The target is antibiotic biosynthesis monooxygenase from Actinomycetes.

Target sequence: MSGEVRVLVHHHAEEPEEIRRAYHEVSSALAGVPGMLGNELLESVAGRPGFVVLSRWRDLRSFLAWEQGAEHRRSTAPLRPYQDRDLPVPYAIYQVSAAY

Starting nanobody (VHH) sequence: QVQLVESGGGSVQAGGSLRLSCAASGYISRAYSMGWFRQAPGKEREGVAALGLLDGRTYYADSVKGRFTVSLDNAKNTVYLQMNSLKPEDTALYYCAARFLIYADPLDPDDYNYWGQGTQVTVSA

A model of the two together, with the target as the first chain:
């Protein structure tokens, strides 16, 4: 758990089902990415409306290796229009400091 | 709120050099990447060079590799484009841009959400 990375990306759309469809399309294409431990689509139940796509990575290096390749652009394209442009920064990258 | 102001444009003979500056203000340190783009009359805006702020990685269009260098001065919040061995084909309006979107092409202008007003570069034969 320590050293693992969490990448959170905020999304929104007038029609939430568009995000759900795009998420499933993207995630089916991500099978086998080295260092990716999994990902989730989180729907807001309180606070800012919308969705977060949360990906989990073994370490920052594995995330950066994937992000540098052309595959990530192709694989994530269905979700890219829905990144929340109303936020100043729609993404956050965290390293796990502690876990139980 | 992000503001980008370009400077350093001008006229130069082929083979010459120019250094463009992009002064950034606001929360620019939280951008995912910064880049330089150009637009010649009658053409679409195209990516020239970009710098990823998380890992410092640089990206260049094939047409400028080996001639142009992008760099960042964190203390001044300023991104530079050093342009060497300039050609008439490099004549264009040059824009600085910042991207807060992720999972995108660092040289695709459609993936950038903040833009400066541009500085003209003219290279005579």
């Amino acid at each position: 758990m320590s050293g693992e990375v969490r990448v959170l990306v905020h999304h929104h759309a007038e029609e939430p089902e568009e995000i759900r469809r795009a998420y499933h399309e993207v995630s089916s294409a991500l099978a086998g990415v080295p260092g990716m431990l999994g990902n989730e689509l989180l729907e807001s139940v309180a606070g800012r409306p919308g969705f977060v796509v949360l990906s989990r990575w073994r370490d920052l290096r594995s995330f950066l290796a994937w992000e540098q390749g052309a595959e990530h652009r192709r694989s994530t394209a269905p979700l890219r229009p829905y990144q929340d442009r109303d936020l100043p920064v729609p993404y956050a990258i965290y390293q796990v400091s502690a876990a139980y | 709120q992000v503001q980008l102001v370009e400077s350093g444009g001008g006229s130069v003979q082929a083979g010459g050099s120019l250094r463009l500056s992009c002064a950034a203000s606001g929360y620019i340190s939280r951008a995912y990447s910064m880049g330089w783009f150009r637009q010649a009359p009658g053409k679409e805006r195209e990516g020239v060079a970009a710098l990823g702020l998380l890992d410092g990685r640089t990206y260049y269009a094939d047409s400028v590799k080996g001639r142009f260098t992008v760099s960042l001065d964190n203390a001044k919040n300023t991104v530079y484009l050093q342009m060497n061995s300039l050609k008439p084909e490099d004549t264009a309006l040059y824009y600085c841009a910042a991207r807060f979107l992720i999972y995108a092409d660092p040289l695709d202008p459609d993936d950038y959400n903040y833009w400066g007003q541009g500085t003209q570069v003219t290279v005579s034969a």

All structures and effects on binding described here are predicted by computation, not measured in a laboratory.

## Mutant 1: A31->P

A31->P, in the binder's CDR1, leaves predicted binding about the same. Alanine and proline both only graze target Y91. Nearby, binder Y27 loses its contact with target P88, and binder R30 its backbone hydrogen bond to target Y91, at no evident cost. The starting design remains the reference, the best design so far, on which each new mutant is built.

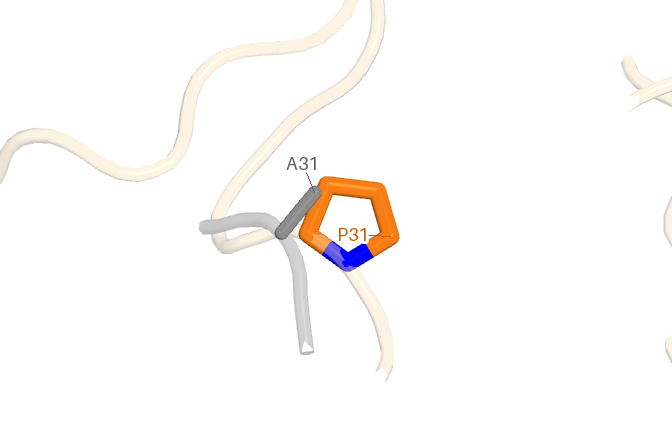
A31->P, with the old side chain gray and the new one orange; target residues, blue in the close-ups, are too distant to appear here. Only one of the repeated predictions is pictured each time, with dashes for its possible hydrogen bonds; the text goes by what most predictions agree on, which may be fewer bonds.

## Mutant 2: A104->D

With A104->D in CDR3, the nanobody is predicted to bind more weakly. Alanine lies just within reach of target H72, R73 and R80. An acid might seem suited to those neighbors, but the mutant cannot be placed reliably on the target, so contacts cannot explain the loss. The change is dropped.

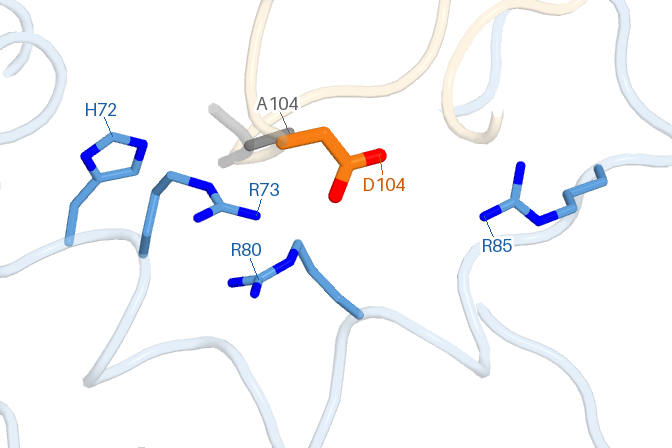
A104->D beside target H72, R73, R80 and R85.

## Mutant 3: A104->G + D111->E

The CDR3 pair A104->G + D111->E is computed to be strongly favorable. Where alanine made only slight contact, binder G104 forms a backbone hydrogen bond to target H72. Binder D111 scarcely reached target R80, whereas E111 forms a salt bridge with it. Binder Y103 also trades its backbone hydrogen bond to that arginine for packing against it.

Glycine may let the loop settle closer, and glutamate's extra methylene probably brings its charge within range, but their shares of the gain cannot be separated. Both enter the new reference.

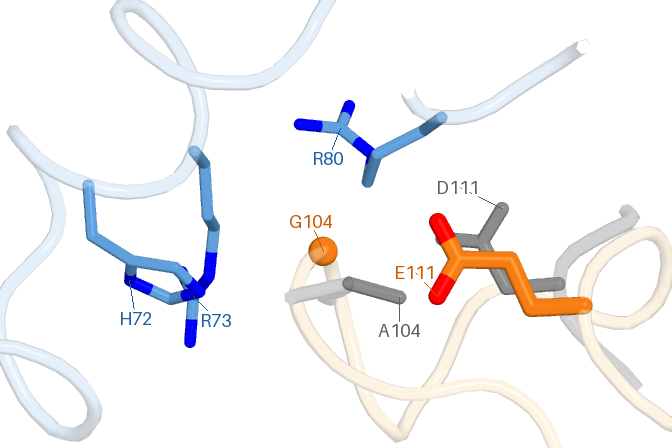
A104->G + D111->E with target H72, R73 and R80.

## Mutant 4: L101->M

The predicted effect of L101->M in CDR3 is neutral. Methionine rests against target Q83 and R85 just as leucine does, suggesting that either hydrophobic side chain covers this patch adequately. The reference keeps L101.

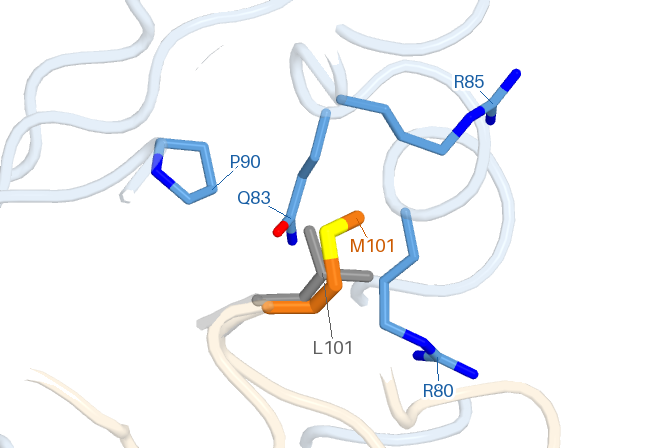
L101->M among target R80, Q83, R85 and P90.

## Mutant 5: L101->M + Y103->D

Combining L101->M + Y103->D in CDR3 has a large negative predicted effect. Methionine keeps leucine's contacts and was neutral alone, which points to Y103->D as the cause.

The tyrosine nestles among target V9, F63, W66, H72, T76 and R80. Aspartate makes backbone hydrogen bonds to target E67, H72 and R80, but gives up the hydrophobic V9, F63 and W66 and puts a negative charge near E67. Binder G104 also loses its bond to target H72. The new bonds apparently cannot offset lost packing and charge repulsion. Neither change is kept.

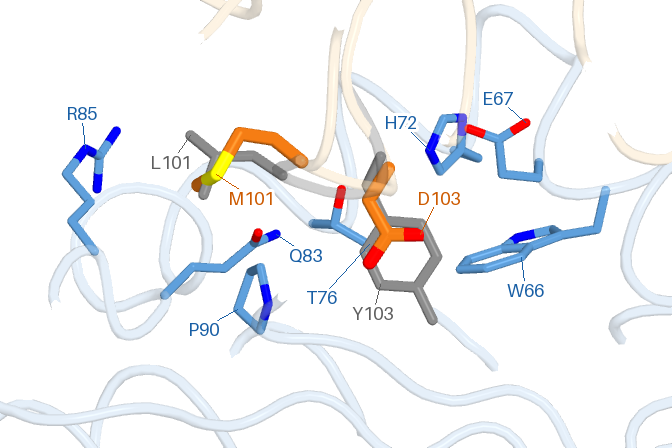
L101->M + Y103->D with target W66, E67, H72, T76, Q83, R85 and P90.

## Mutant 6: Y32->F

Y32->F in CDR1 makes little difference to computed binding. Removing the hydroxyl removes a hydrogen bond to target E67, while the ring still lies against target E67 and Y91. The ring therefore seems to matter more than the bond. The reference is unchanged.

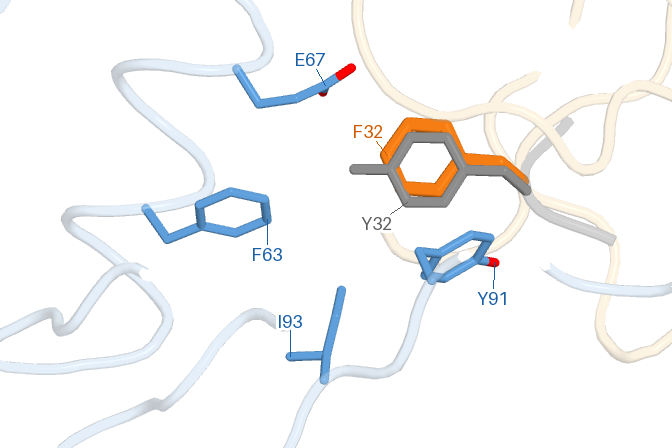
Y32->F near target F63, E67, Y91 and I93.

## Mutant 7: P106->M

The CDR3 mutant P106->M is predicted to bind about as tightly as the reference. Proline brushes target R73 and methionine brushes target E67, so neither engages firmly. Binder L54 gains a contact with target I93 without clear benefit, and proline stays.

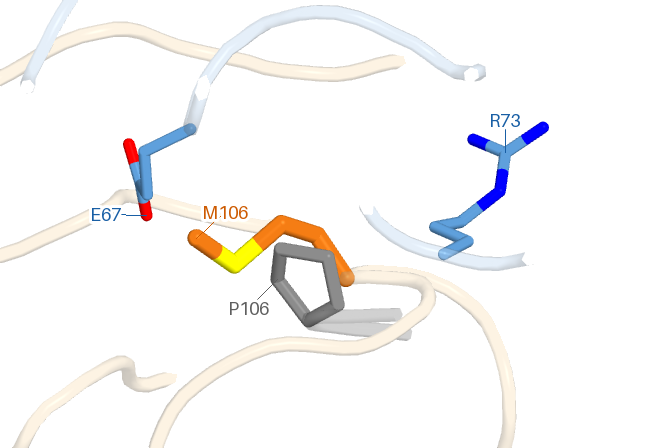
P106->M with target E67 and R73.

## Mutant 8: Y32->W

With Y32->W in CDR1, the nanobody is predicted to bind more tightly. Tryptophan preserves the hydrogen bond to target E67 and the packing against E67 and Y91, and extends to target I93. Elsewhere, binder D105 gains a salt bridge with target R73, while binder L54 loses contact with target L64.

Since phenylalanine was neutral here, the larger ring's reach is a likelier explanation than hydrogen bonding, though the salt bridge may contribute. W32 joins the reference.

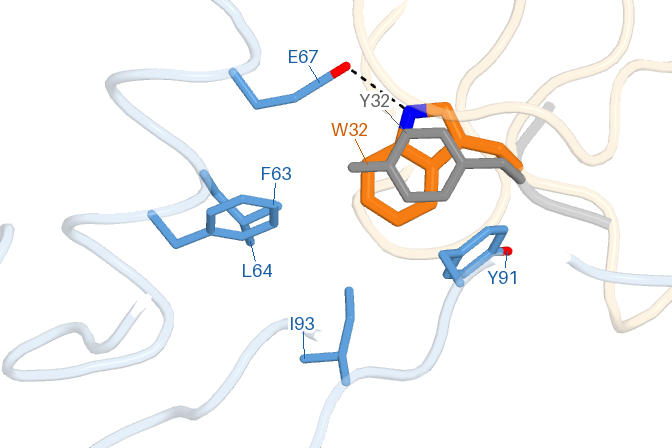
Y32->W among target F63, L64, E67, Y91 and I93.

## Mutant 9: R30->L + D110->H

R30->L + D110->H, in CDR1 and CDR3 respectively, is computed to be neutral. Leucine adds contact with target V89 and retains the backbone hydrogen bond to target Y91, which evidently does not require arginine. At binder position 110, both aspartate and histidine merely skim target R85. Neither change carries forward.

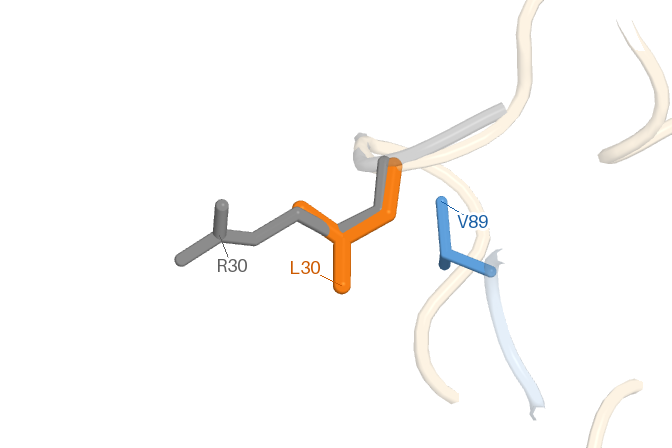
R30->L beside target V89.

## Mutant 10: Y103->A

Y103->A in CDR3 is predicted to bind far more weakly. In the reference, the tyrosine contacts target V9, F63, W66, E67, H72, T76 and R80. The mutant yields no trustworthy model of the complex, so its contacts are unknown. A methyl group presumably leaves this pocket largely empty, in keeping with the loss computed for aspartate. Tyrosine stays.

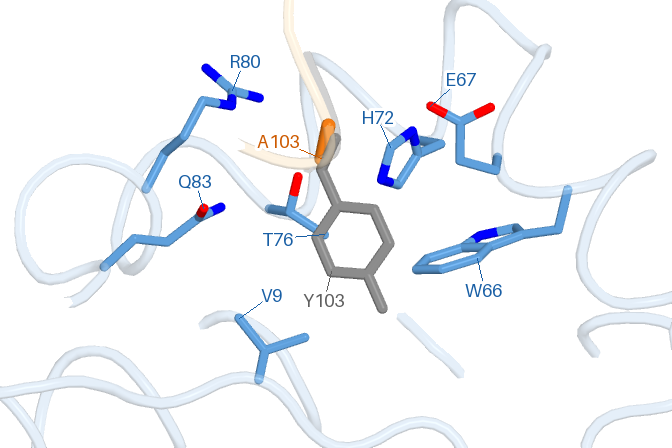
Y103->A with target V9, W66, E67, H72, T76, R80 and Q83.

## Mutant 11: R57->I

Predicted binding holds steady with R57->I in CDR2. Isoleucine still leans on target Q68 but lacks arginine's hydrogen bond to it, and binder D55 loses a contact with target L64. These interactions appear dispensable in this setting, but nothing is gained, so the reference retains R57.

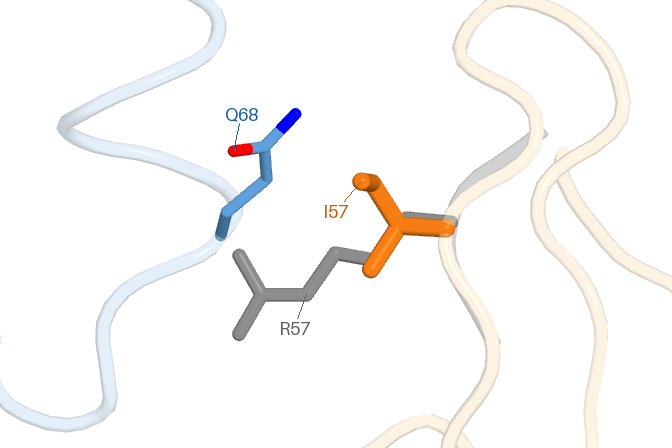
R57->I next to target Q68.

## Mutant 12: Y103->W

For Y103->W in CDR3, the predicted effect is negative. Tryptophan keeps much of tyrosine's packing, reaches target H11 and L79, and makes a backbone hydrogen bond to target E67. However, it no longer lies against target F63 or E67. Binder I102 picks up the F63 contact, while binder D105 loses its salt bridge with target R73.

The larger ring may fit only by shifting the loop. It costs less than alanine or aspartate, suggesting a pocket that favors an aromatic ring of tyrosine's size. The change is discarded.

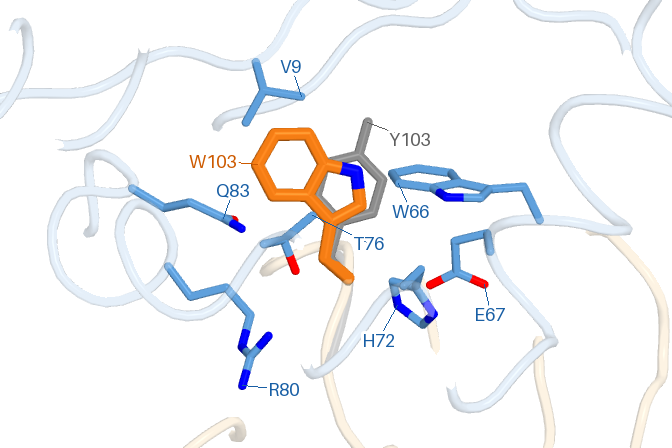
Y103->W among target V9, W66, E67, H72, T76, R80 and Q83.

## Mutant 13: G52->W

G52->W in CDR2 is computed to be favorable. Glycine has no lasting contact with the target, whereas tryptophan hydrogen-bonds to target E67 and rests against Q68. Binder W32 and L54 both gain contact with target L64, and binder I102 with target F63. The negative charge of binder D55 also no longer sits close to target E67, although binder Y103 loses contact with target T76.

The indole seems to fill unused space beside this target helix and improve its neighbors' fit. This mutant becomes the reference.

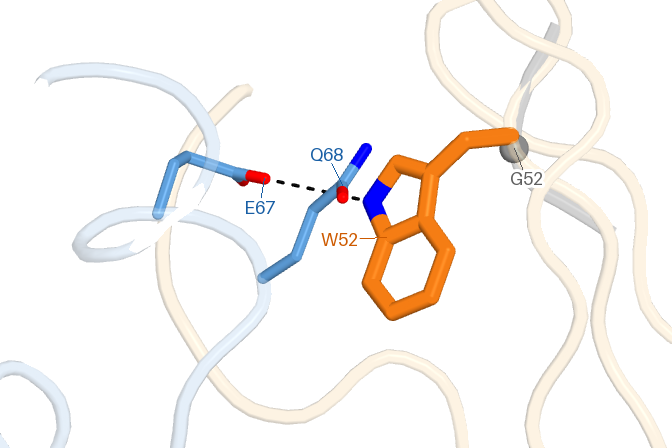
G52->W beside target E67 and Q68.

## Mutant 14: Y59->R

Y59->R in CDR2 has no appreciable predicted effect. Tyrosine makes only glancing contact with target R73, and arginine finds no consistent partner. The position appears peripheral, and the reference keeps Y59.

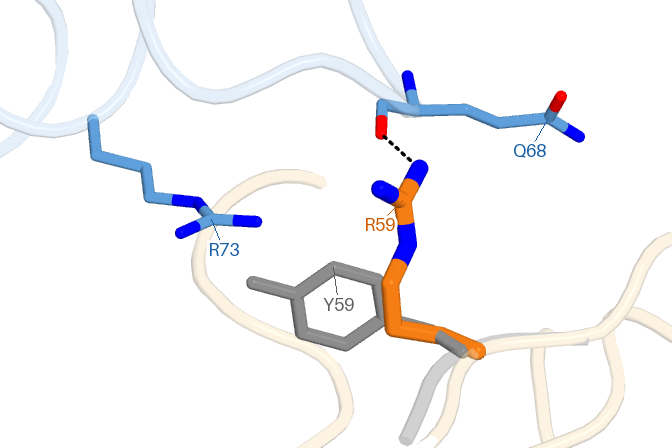
Y59->R with target Q68 and R73.

## Mutant 15: G104->H

The CDR3 change G104->H is computed to be strongly unfavorable. The backbone hydrogen bond to target H72 survives, but binder F100 loses contact with target V89, binder D105 loses its salt bridge with target R73, and binder R99 comes near the like-charged target R80.

Together with the earlier aspartate result, this suggests that a sizable side chain here disturbs the wider loop, through crowding or reduced backbone freedom. Glycine is retained.

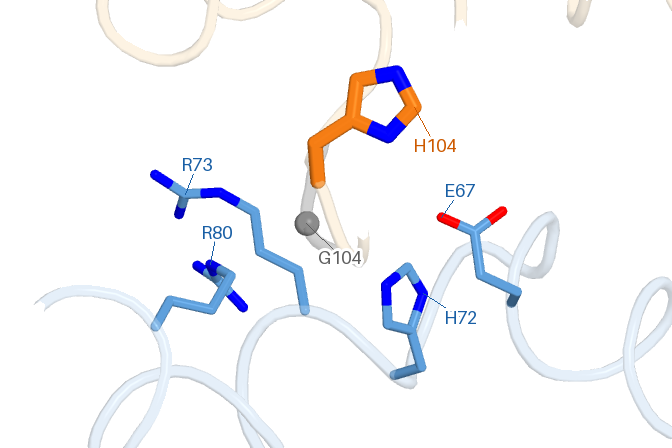
G104->H among target E67, H72, R73 and R80.

## Mutant 16: R30->K

With R30->K in CDR1, modelled binding is essentially unchanged. Lysine reproduces arginine's contact with target V89 and its backbone hydrogen bond to target Y91. As with leucine, side-chain identity seems to matter little here. The reference stays as it is.

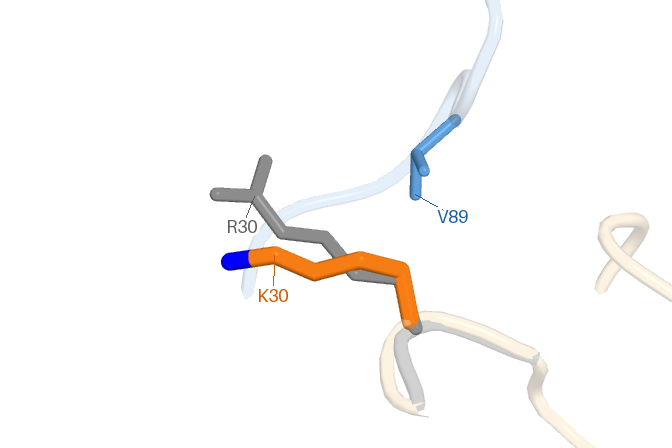
R30->K next to target V89.

## Mutant 17: D55->H

D55->H in CDR2 has a negative predicted effect. Histidine keeps the hydrogen bond to target Q68 and adds packing against target L64 and Q68. Yet binder W32 and L54 both lose target L64, and binder I102 loses target F63, while binder Y103 regains target T76. Histidine may displace more useful packing than it supplies. The reference keeps D55.

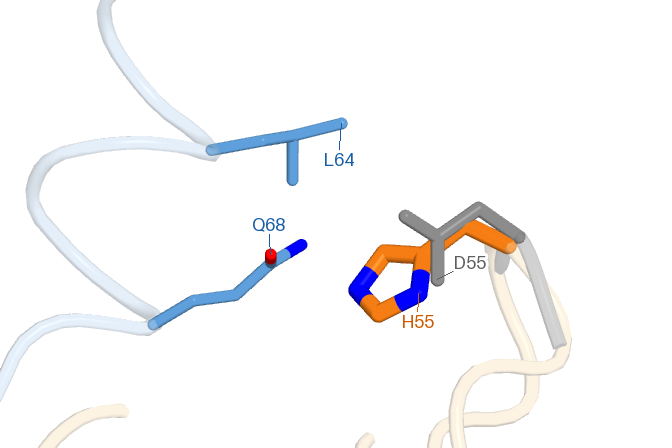
D55->H with target L64 and Q68.

## Mutant 18: W52->I

The CDR2 mutant W52->I is predicted to bind more weakly. Tryptophan's hydrogen bond to target E67 and packing against Q68 disappear, and isoleucine makes no stable contact in their place. Binder W32 loses target F63 and L64, and binder D55 loses its bond to target Q68.

A new salt bridge from binder R57 to target E67 and renewed contact between binder Y103 and target T76 do not compensate. Hydrophobicity alone seems insufficient without the indole's reach and hydrogen-bond donor, and W52 stays.

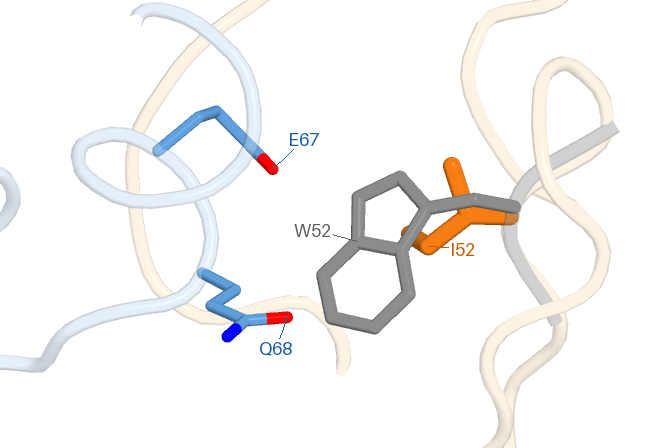
W52->I beside target E67 and Q68.

## The resulting design

The best design is mutant 13, which carries Y32->W + G52->W + A104->G + D111->E. It is predicted to bind far more tightly than the starting nanobody, and its interface is modelled with confidence.

Final sequence: QVQLVESGGGSVQAGGSLRLSCAASGYISRAWSMGWFRQAPGKEREGVAALWLLDGRTYYADSVKGRFTVSLDNAKNTVYLQMNSLKPEDTALYYCAARFLIYGDPLDPDEYNYWGQGTQVTVSA

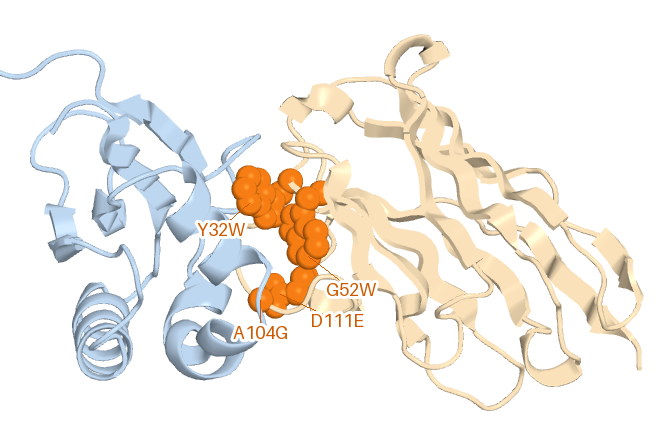
The whole final complex, with the target pale blue, the binder pale orange and the side chains that differ from the start as orange spheres.

## What this target wants from a binder

The predictions favor an interface anchored by CDR3. Binder Y103 occupies the pocket lined by target V9, F63, W66 and H72, with binder I102 adding hydrophobic contact alongside. Glycine at binder position 104 and glutamate at 111, which reaches target R80, are favored as a pair. The salt bridge from binder D105 to target R73 accompanies the better designs, though it is never tested alone.

Against the target helix bearing F63, L64, E67 and Q68, the predictions favor tryptophan at binder positions 32 and 52, where broad rings provide packing and hydrogen-bond to target E67. The changes tried at binder positions 30, 31, 57, 59, 101, 106 and 110 are tolerated without predicted gain.

The predictions argue against a small, acidic or oversized replacement for binder Y103, a sizable side chain at 104, glycine or isoleucine at 52, and histidine at 55. New contacts at one position are best judged together with what the neighboring residues lose.